# An antibody Fv against a thioredoxin domain-containing protein

The target was a thioredoxin domain-containing protein from Candidatus Kryptonia.

Target sequence: MKIQFLYFSDCPNHKKARENLLEAIEKARIKDYHIEEIEIKTEEEALKYKFPGSPTIRVNGVDVDPSYMDSGNYGMTCRIYKINGQFYGAPTVEMIKEALEDASFYEGIKEVGGCC

Starting Fv, with heavy (HC) and light (LC) chains each numbered sequentially: VH: DVQLQESGPSLVKPSQTLSLTCSVTGDSISKTAWSWIRKFPGNRLEYMGYVDILGLTYYNPSLKSRISITRDTSKNQYYLDLNSVTTEDTATYYCANYSLRYWGQGTLVTVSA VL: DIVLTQSPATLSVTPGNSVSLSCRASQSVDTSLHWYQQKSHESPRLLIKYASTLESGIPSRFRGRGRGTRFRLSINSVETEDFGMYFCQQSRDDPTTFGGGTKLEIK

Backbone model:
Amino acid sequence: MKIQFLYFSDCPNHKKARENLLEAIEKARIKDYHIEEIEIKTEEEALKYKFPGSPTIRVNGVDVDPSYMDSGNYGMTCRIYKINGQFYGAPTVEMIKEALEDASFYEGIKEVGGCC
Amino acid sequence: DVQLQESGPSLVKPSQTLSLTCSVTGDSISKTAWSWIRKFPGNRLEYMGYVDILGLTYYNPSLKSRISITRDTSKNQYYLDLNSVTTEDTATYYCANYSLRYWGQGTLVTVSA
Amino acid sequence: DIVLTQSPATLSVTPGNSVSLSCRASQSVDTSLHWYQQKSHESPRLLIKYASTLESGIPSRFRGRGRGTRFRLSINSVETEDFGMYFCQQSRDDPTTFGGGTKLEIK
């Protein structure tokens, strides 16, 4: 399982997001994973990584926010997450955990060769 | 070119509230987080806190019940209020962005009777 | 809070010589350690970010190294403009903290 953690140093919420990611990995009982941390330092890098704002977490290339739609708006800016009518500066433990569980389920389907 | 400039009174009496303004030019304060730092006589630096893009704040626990950081995105300004000051709050106050790359010039605030 | 201890408190040097300044953290900050210069009547100026990355516009005679709890700032061939205070700062844990500083002065 490949996890990308993208952040911009002028946004404080990457610290909370890192804590939430580690907690979500533990709660989802993920054993076989790799975290690539990527600091976005330039607008060119924001474009290269299609970075919508800090922090961004992707599991097997898929954003952890199921409501996320790539609008082409990339930049060195802070990201806001809207979850159940509330605004957050980072993905919650539950949001990340559900993304990890979905990724784990799809990996398990590949190994069993089944459909679901 | 991000530039920051502190403004406010240079003299405050004990027990009063110290109030400062940071005016930011060259970028919108709504995009990232912004900080206050102070430097005491004797060259000790203390991080005071920040305000983020949601208007939520972090305050150094050493200041917790005395500090308030607010912002006005329409003026591109953010503010420091420090309540119940004593002579130990005499310091040079700096505004800066969150990563502490861009700093204001600093303003000396003396707390004296 | 993570305590940063800088040594020496004062360092006297003849221009043209090289120096090394030390910063020690009370617990690991990994590479989240930054270096600032502050001259009299000026605001702090970022020199080195993340232990070893030179900030844009800073002369290459400045070099940072370290990880974990032990960090050094080196200045090769000190110039007269380099005299002043130097601070380390950690950004790993809130609150962000600073070292007590090293004064670099002419011998």

All structures and outcomes described here were predicted by computation, and none was measured in an experiment.

## HC CDR3 and LC CDR3

The first candidate combined HC Tyr98Phe with LC Arg92Pro. The tyrosine lay against target Asp10, Cys11 and Pro12 and hydrogen-bonded to target Lys15, which the arginine only grazed. Computed binding was essentially unchanged, and the starting Fv remained the parent sequence. Phenylalanine kept the packing without the hydrogen bond, and proline still grazed Lys15, suggesting that the tyrosine hydroxyl contributed little.

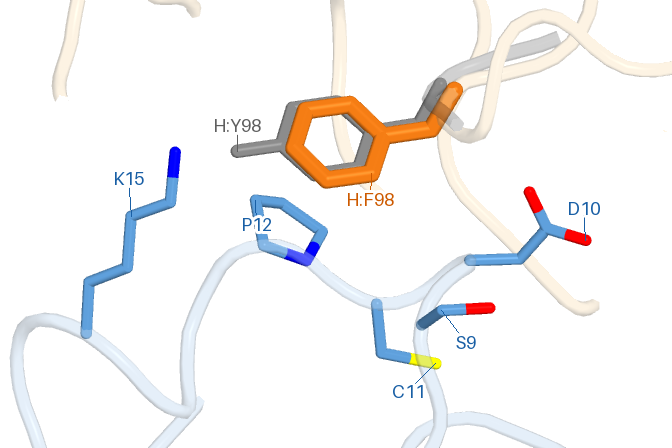
HC Tyr98Phe, with the old side chain in gray, the new one in orange, and target Ser9, Asp10, Cys11, Pro12 and Lys15 in blue. The close-ups each come from a single predicted structure, whose polar contacts are dashed; the text follows the consensus of the predictions, so the two can differ.

## HC CDR2 and CDR1

HC Tyr58Asp replaced a CDR2 residue that had no persistent contact with the target. The mutation was predicted to improve binding and entered the parent sequence. Aspartate made no lasting contact either, so the contacts did not explain the gain.

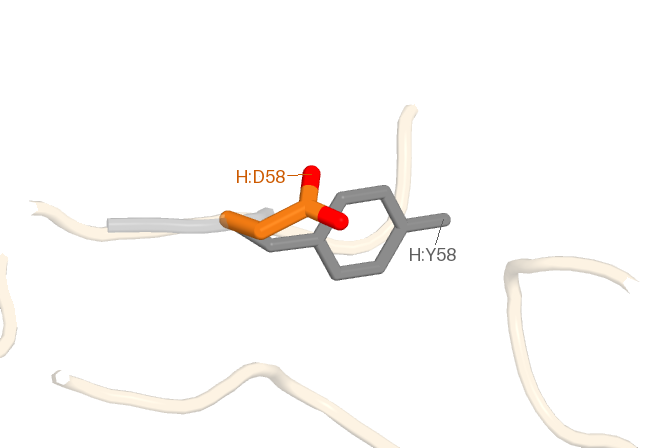
HC Tyr58Asp, with no target residue near enough to be drawn.

HC Thr32Asn and HC Tyr50Val were tried together. The CDR1 threonine sat against target Phe8, Asp10 and Cys78, and the CDR2 tyrosine against target Pro12, in a helix. Computed binding fell sharply, and the pair was dropped. The complex could not be modelled reliably, so the new contacts were unknown, and neither mutation could be blamed alone.

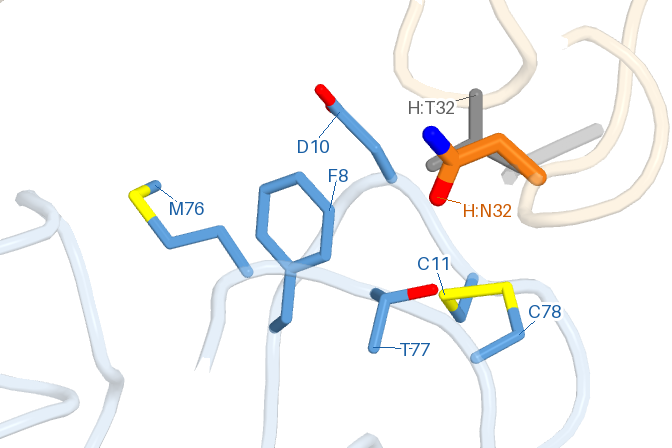
HC Thr32Asn with target Phe8, Asp10, Cys78 and their neighbors.

HC Ile53Val shortened a CDR2 side chain that rested on target Cys78 and Ile80. This candidate was expected to be a stronger binder and became the parent sequence. Valine kept both contacts with one carbon fewer, perhaps fitting this nonpolar stretch of loop more comfortably.

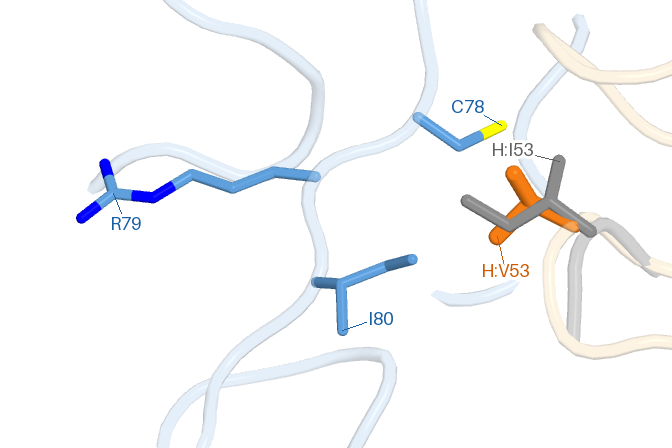
HC Ile53Val beside target Cys78, Arg79 and Ile80.

## The rim at LC position 92

LC Arg92Tyr exchanged the arginine that grazed target Lys15 for an aromatic residue. It was computed to be neutral and was not kept. Tyrosine made equally slight contact, and HC Tyr98 lost its hydrogen bond to Lys15, again at no apparent cost.

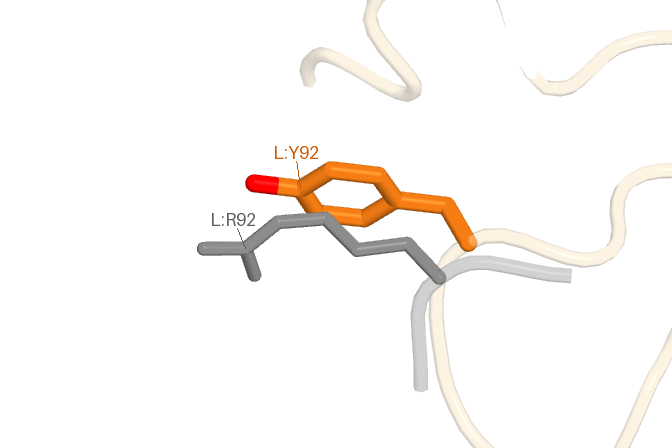
LC Arg92Tyr, with no target residue close enough to show.

LC Arg92Gln replaced the same glancing arginine with an uncharged amide. Predicted binding stayed level, and the parent sequence stood. Glutamine had no regular partner on the target, consistent with a peripheral position indifferent to these changes in charge and shape.

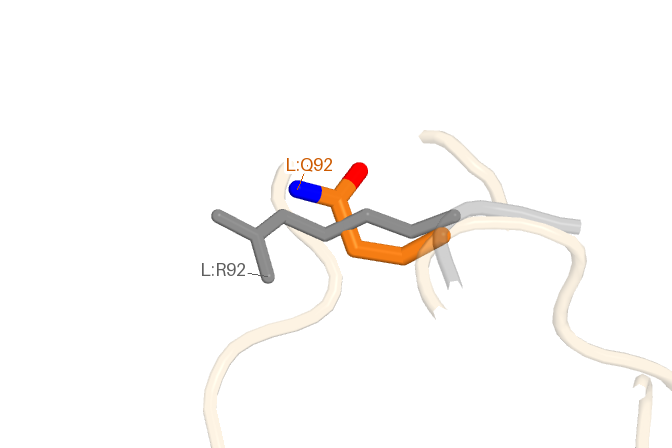
LC Arg92Gln, with no target residue within drawing range.

## The hydrophobic patch around target Ile80

HC Leu54Val altered a CDR2 leucine that spanned target Ile80 and the strand residues Phe87 and Tyr88. It was predicted to impair binding severely and was discarded. Valine reached only Ile80. Elsewhere, HC Thr32 lost target Phe8 and HC Ser99 lost target Ser9, although LC Tyr50 gained contact with target Glu39. Leucine's extra length was probably needed to reach the two aromatic residues and seat the neighboring loops.

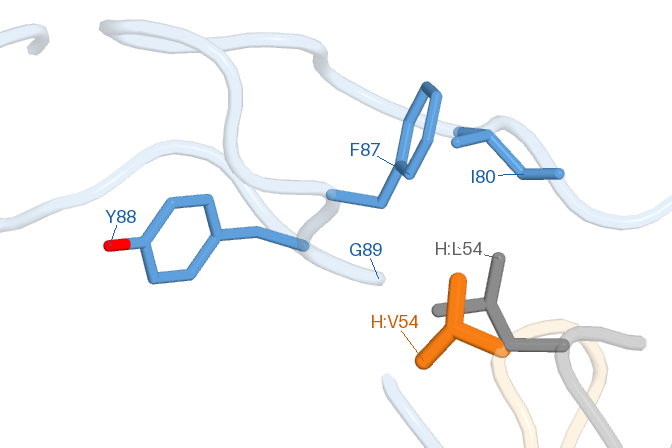
HC Leu54Val with target Ile80, Phe87, Tyr88 and Gly89.

## LC CDR3 and target Lys15

LC Ser91Phe enlarged a residue whose hydrogen bond to target Lys15 ran through the backbone. Computed binding hardly moved, so serine stayed. Phenylalanine lost the bond and merely brushed the lysine, implying that this bond was also dispensable.

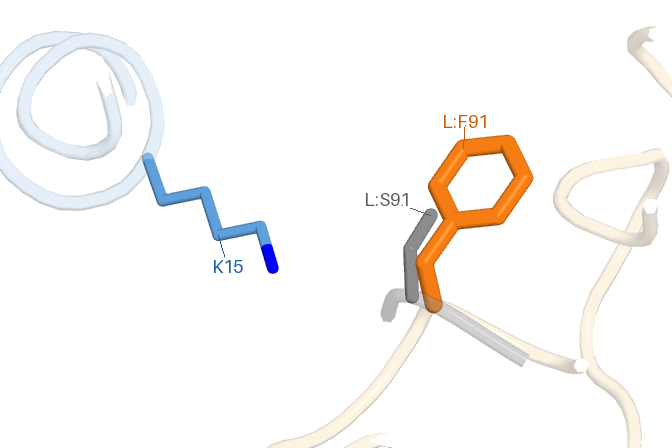
LC Ser91Phe near target Lys15.

LC Asp94Tyr removed the carboxylate that formed a salt bridge with target Lys15. The candidate was expected to be a weaker binder and was set aside. Tyrosine found no stable contact, and the HC Tyr98 hydrogen bond to Lys15 also disappeared. Because that bond had been lost harmlessly before, the missing charge pair was the likelier cause.

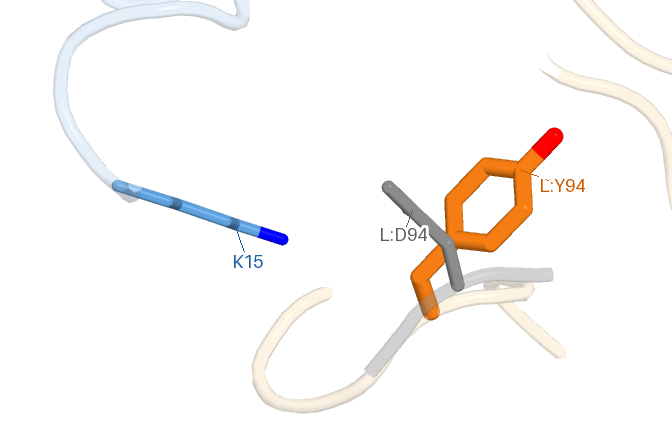
LC Asp94Tyr near target Lys15.

## The target segment from Phe8 to Pro12

HC Asn97Arg placed a positive charge where a CDR3 asparagine hydrogen-bonded to target Asp10. Predicted binding was about the same, and the mutation was not adopted. Arginine lay against Asp10 and formed a salt bridge with it, while HC Tyr98 and Ser99 each added a contact to that aspartate. The cost of desolvating and ordering a long charged side chain may have cancelled these gains.

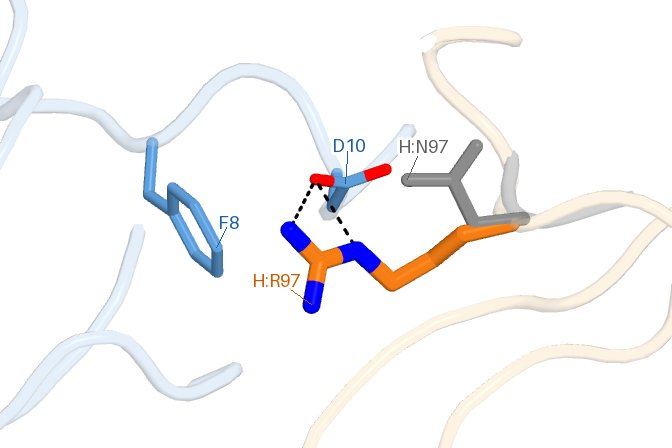
HC Asn97Arg with target Phe8 and Asp10.

The next candidate paired HC Thr32Phe with HC Ser99Asn. The threonine touched target Phe8, Asp10 and Cys78, while the serine touched target Ser9 and held Asp10 through side-chain and backbone hydrogen bonds. The pair was computed to be highly unfavorable and was rejected.

Phenylalanine retained only Phe8, and the main-chain hydrogen bond between HC Ala33 and target Asp10 vanished. Asparagine kept the backbone bond to Asp10 and lay against it, but its side chain bonded to Ser9 instead. HC Tyr98 gained a backbone bond to Asp10. A bulky ring may have displaced CDR1, though the two mutations were not separated.

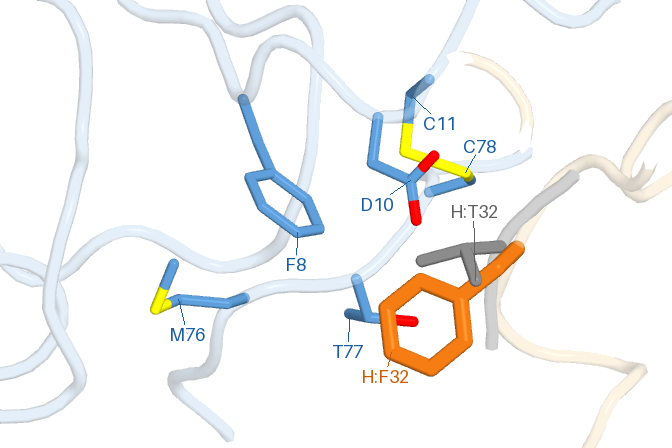
HC Thr32Phe with target Phe8, Asp10, Cys78 and adjoining residues.

HC Tyr50Leu removed the aromatic ring that lay against target Pro12. Computed binding went down steeply, and tyrosine was retained. Leucine made no sustained contact. Aromatic faces associate well with proline rings, and a shorter aliphatic group apparently could not substitute, which also fitted the earlier candidate containing HC Tyr50Val.

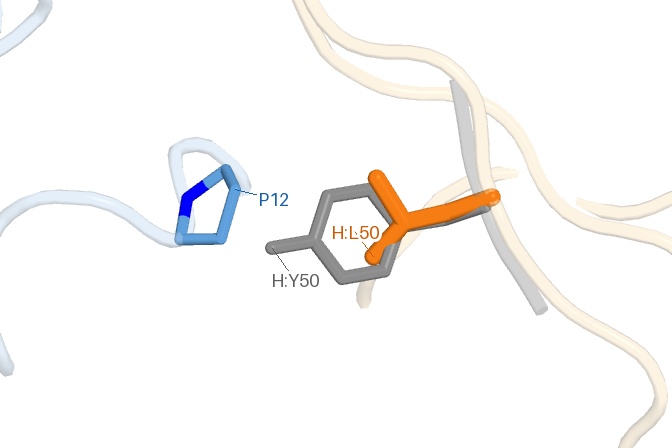
HC Tyr50Leu beside target Pro12.

## LC positions 94 and 91

LC Asp94Trp put an indole in place of the salt-bridge partner of target Lys15. It was predicted to impair binding and was not carried forward. Like tyrosine, tryptophan failed to engage the target, and HC Tyr98 again lost its bond to Lys15. Aromatic bulk seemed a poor replacement for negative charge.

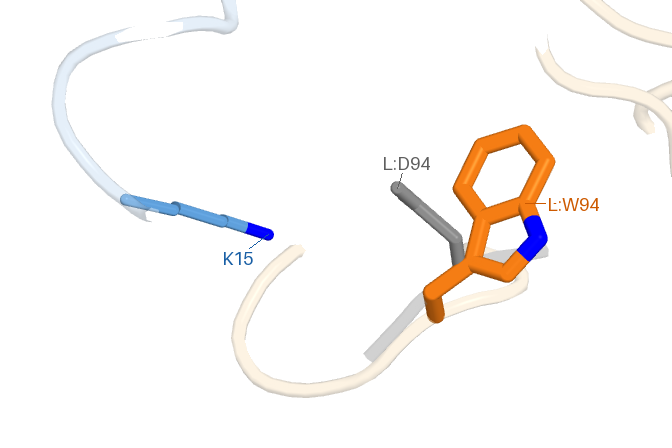
LC Asp94Trp near target Lys15.

LC Ser91Tyr revisited the serine with the backbone hydrogen bond to target Lys15. The computed effect was negligible, leaving the parent sequence unchanged. Tyrosine preserved that bond, and LC Tyr50 gained one to target Glu39. The position appeared to accommodate a ring without profiting from it.

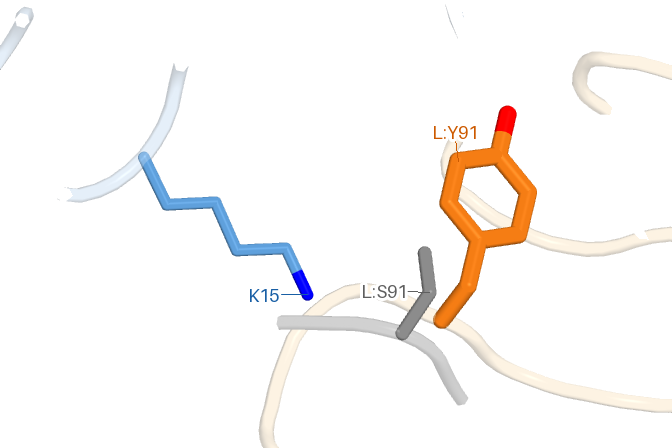
LC Ser91Tyr near target Lys15.

## The surface around target Asp10 and Cys78

HC Thr32Ile was combined with LC Ser91Phe. The threonine contacted target Phe8, Asp10 and Cys78, and the serine had its backbone bond to target Lys15. Computed binding went up, and both mutations joined the parent sequence.

Isoleucine kept all three contacts, phenylalanine had no consistent partner, and HC Tyr98 gained a backbone hydrogen bond to target Asp10. LC Ser91Phe alone had been neutral in the same parent sequence, so the gain probably came from HC Thr32Ile. Isoleucine shares threonine's branching at the beta carbon and plausibly offered more nonpolar surface to Phe8 and Cys78.

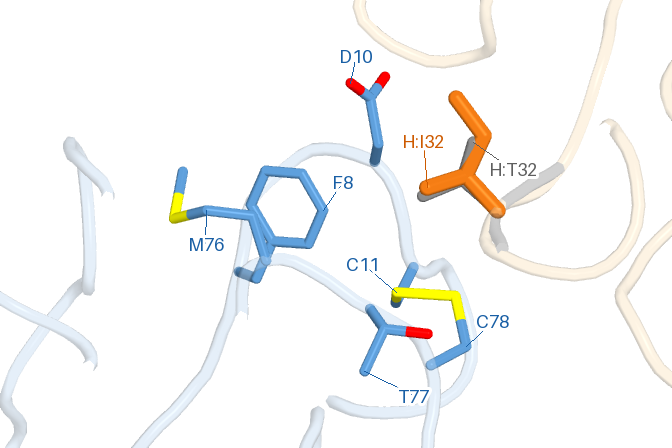
HC Thr32Ile with target Phe8, Asp10, Cys78 and nearby residues.

HC Val53Pro and HC Tyr98Trp came together. The valine rested on target Cys78 and Ile80, while the tyrosine touched target Asp10 and Pro12 and had a backbone bond to Asp10. This candidate was expected to be a much weaker binder and was dropped. Proline lost Ile80, whereas tryptophan kept the tyrosine's contacts and added target Ser9 and Lys15. Proline may have distorted CDR2, or the indole may have crowded the interface; neither was tested alone.

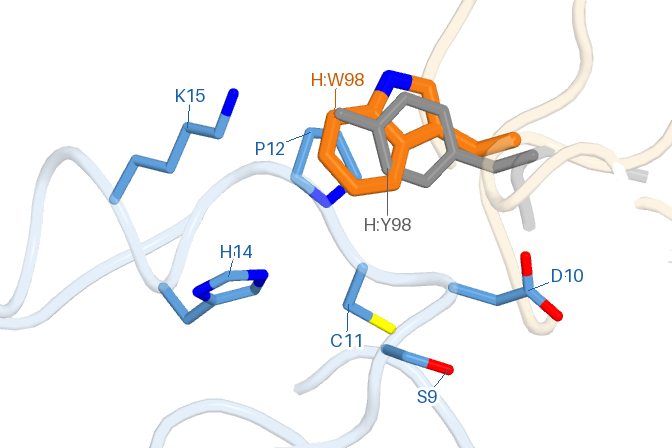
HC Tyr98Trp with target Ser9, Asp10, Cys11, Pro12, His14 and Lys15.

HC Ile32Leu substituted an isomer for the residue nestled against target Phe8, Asp10 and Cys78. It was computed to be strongly unfavorable, and isoleucine stayed. Leucine touched only Phe8, and target Asp10 lost its backbone bonds with HC Ala33 and Tyr98 as well as its packing with HC Asn97. Since size and hydrophobicity had barely changed, beta branching was the likely requirement. The candidate with phenylalanine here, which also lacks that branch, had lost the same CDR1 contacts.

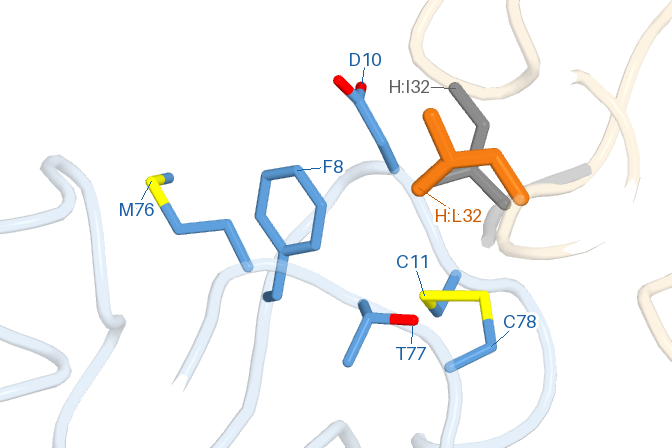
HC Ile32Leu with target Phe8, Asp10, Cys78 and surrounding residues.

HC Val53Leu lengthened the side chain lying on target Cys78 and Ile80. Computed binding went down, and valine was kept. Leucine maintained both contacts and added target Arg79. With valine favored over both leucine and isoleucine, a compact fit seemed to matter more here than reach.

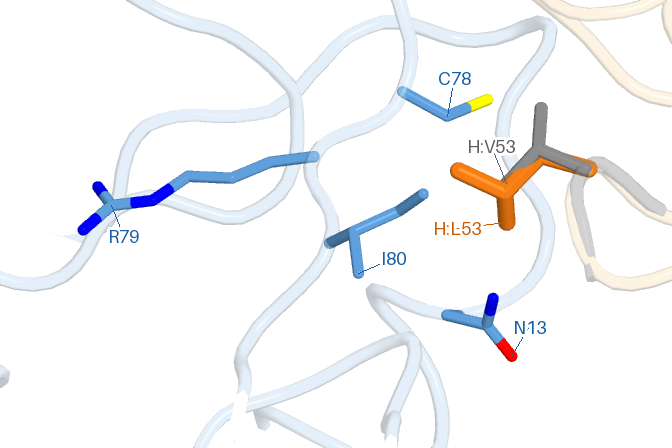
HC Val53Leu with target Asn13, Cys78, Arg79 and Ile80.

## The interface as a whole

The best design carried HC Thr32Ile, HC Ile53Val, HC Tyr58Asp and LC Ser91Phe. It was predicted to bind far better than the starting Fv, and its interface was modelled with confidence.

Final sequence: VH: DVQLQESGPSLVKPSQTLSLTCSVTGDSISKIAWSWIRKFPGNRLEYMGYVDVLGLTDYNPSLKSRISITRDTSKNQYYLDLNSVTTEDTATYYCANYSLRYWGQGTLVTVSA VL: DIVLTQSPATLSVTPGNSVSLSCRASQSVDTSLHWYQQKSHESPRLLIKYASTLESGIPSRFRGRGRGTRFRLSINSVETEDFGMYFCQQFRDDPTTFGGGTKLEIK

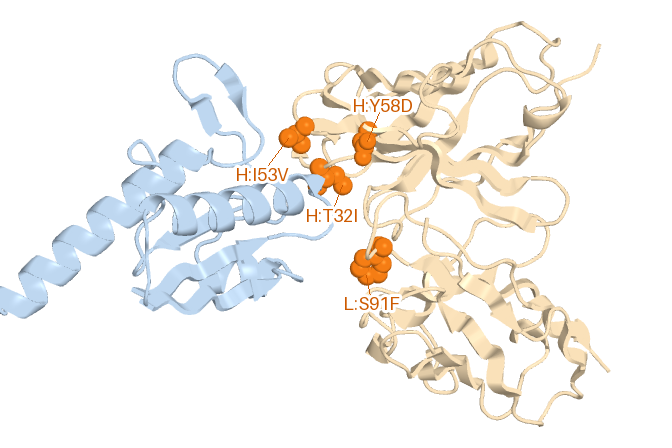
The final complex, with the target in pale blue, the binder in pale orange and the side chains that differ from the start as orange spheres.

The predictions favored an interface carried mainly by the heavy chain, with the backbones of HC Lys31 and Ala33 bonded to target Cys78 and Asp10, and HC residues 97 to 99 gathered around Asp10. Within that frame, they preferred beta-branched isoleucine at HC 32, aromatic tyrosine at HC 50 against target Pro12, compact valine at HC 53, and leucine at HC 54 to reach target Phe87 and Tyr88. Aspartate was favored at LC 94, opposite target Lys15, and at HC 58, for reasons the contacts did not reveal. LC 91 and 92 tolerated varied side chains.

The computed results argued against leucine at HC 32 or 53, smaller aliphatic residues at HC 50 or 54, and aromatic residues at LC 94. Asparagine or phenylalanine at HC 32, proline at HC 53, tryptophan at HC 98 and asparagine at HC 99 remained suspect, having appeared only in unfavorable pairs. Overall, matching side-chain shape to each site appeared to do more for predicted binding than adding contacts.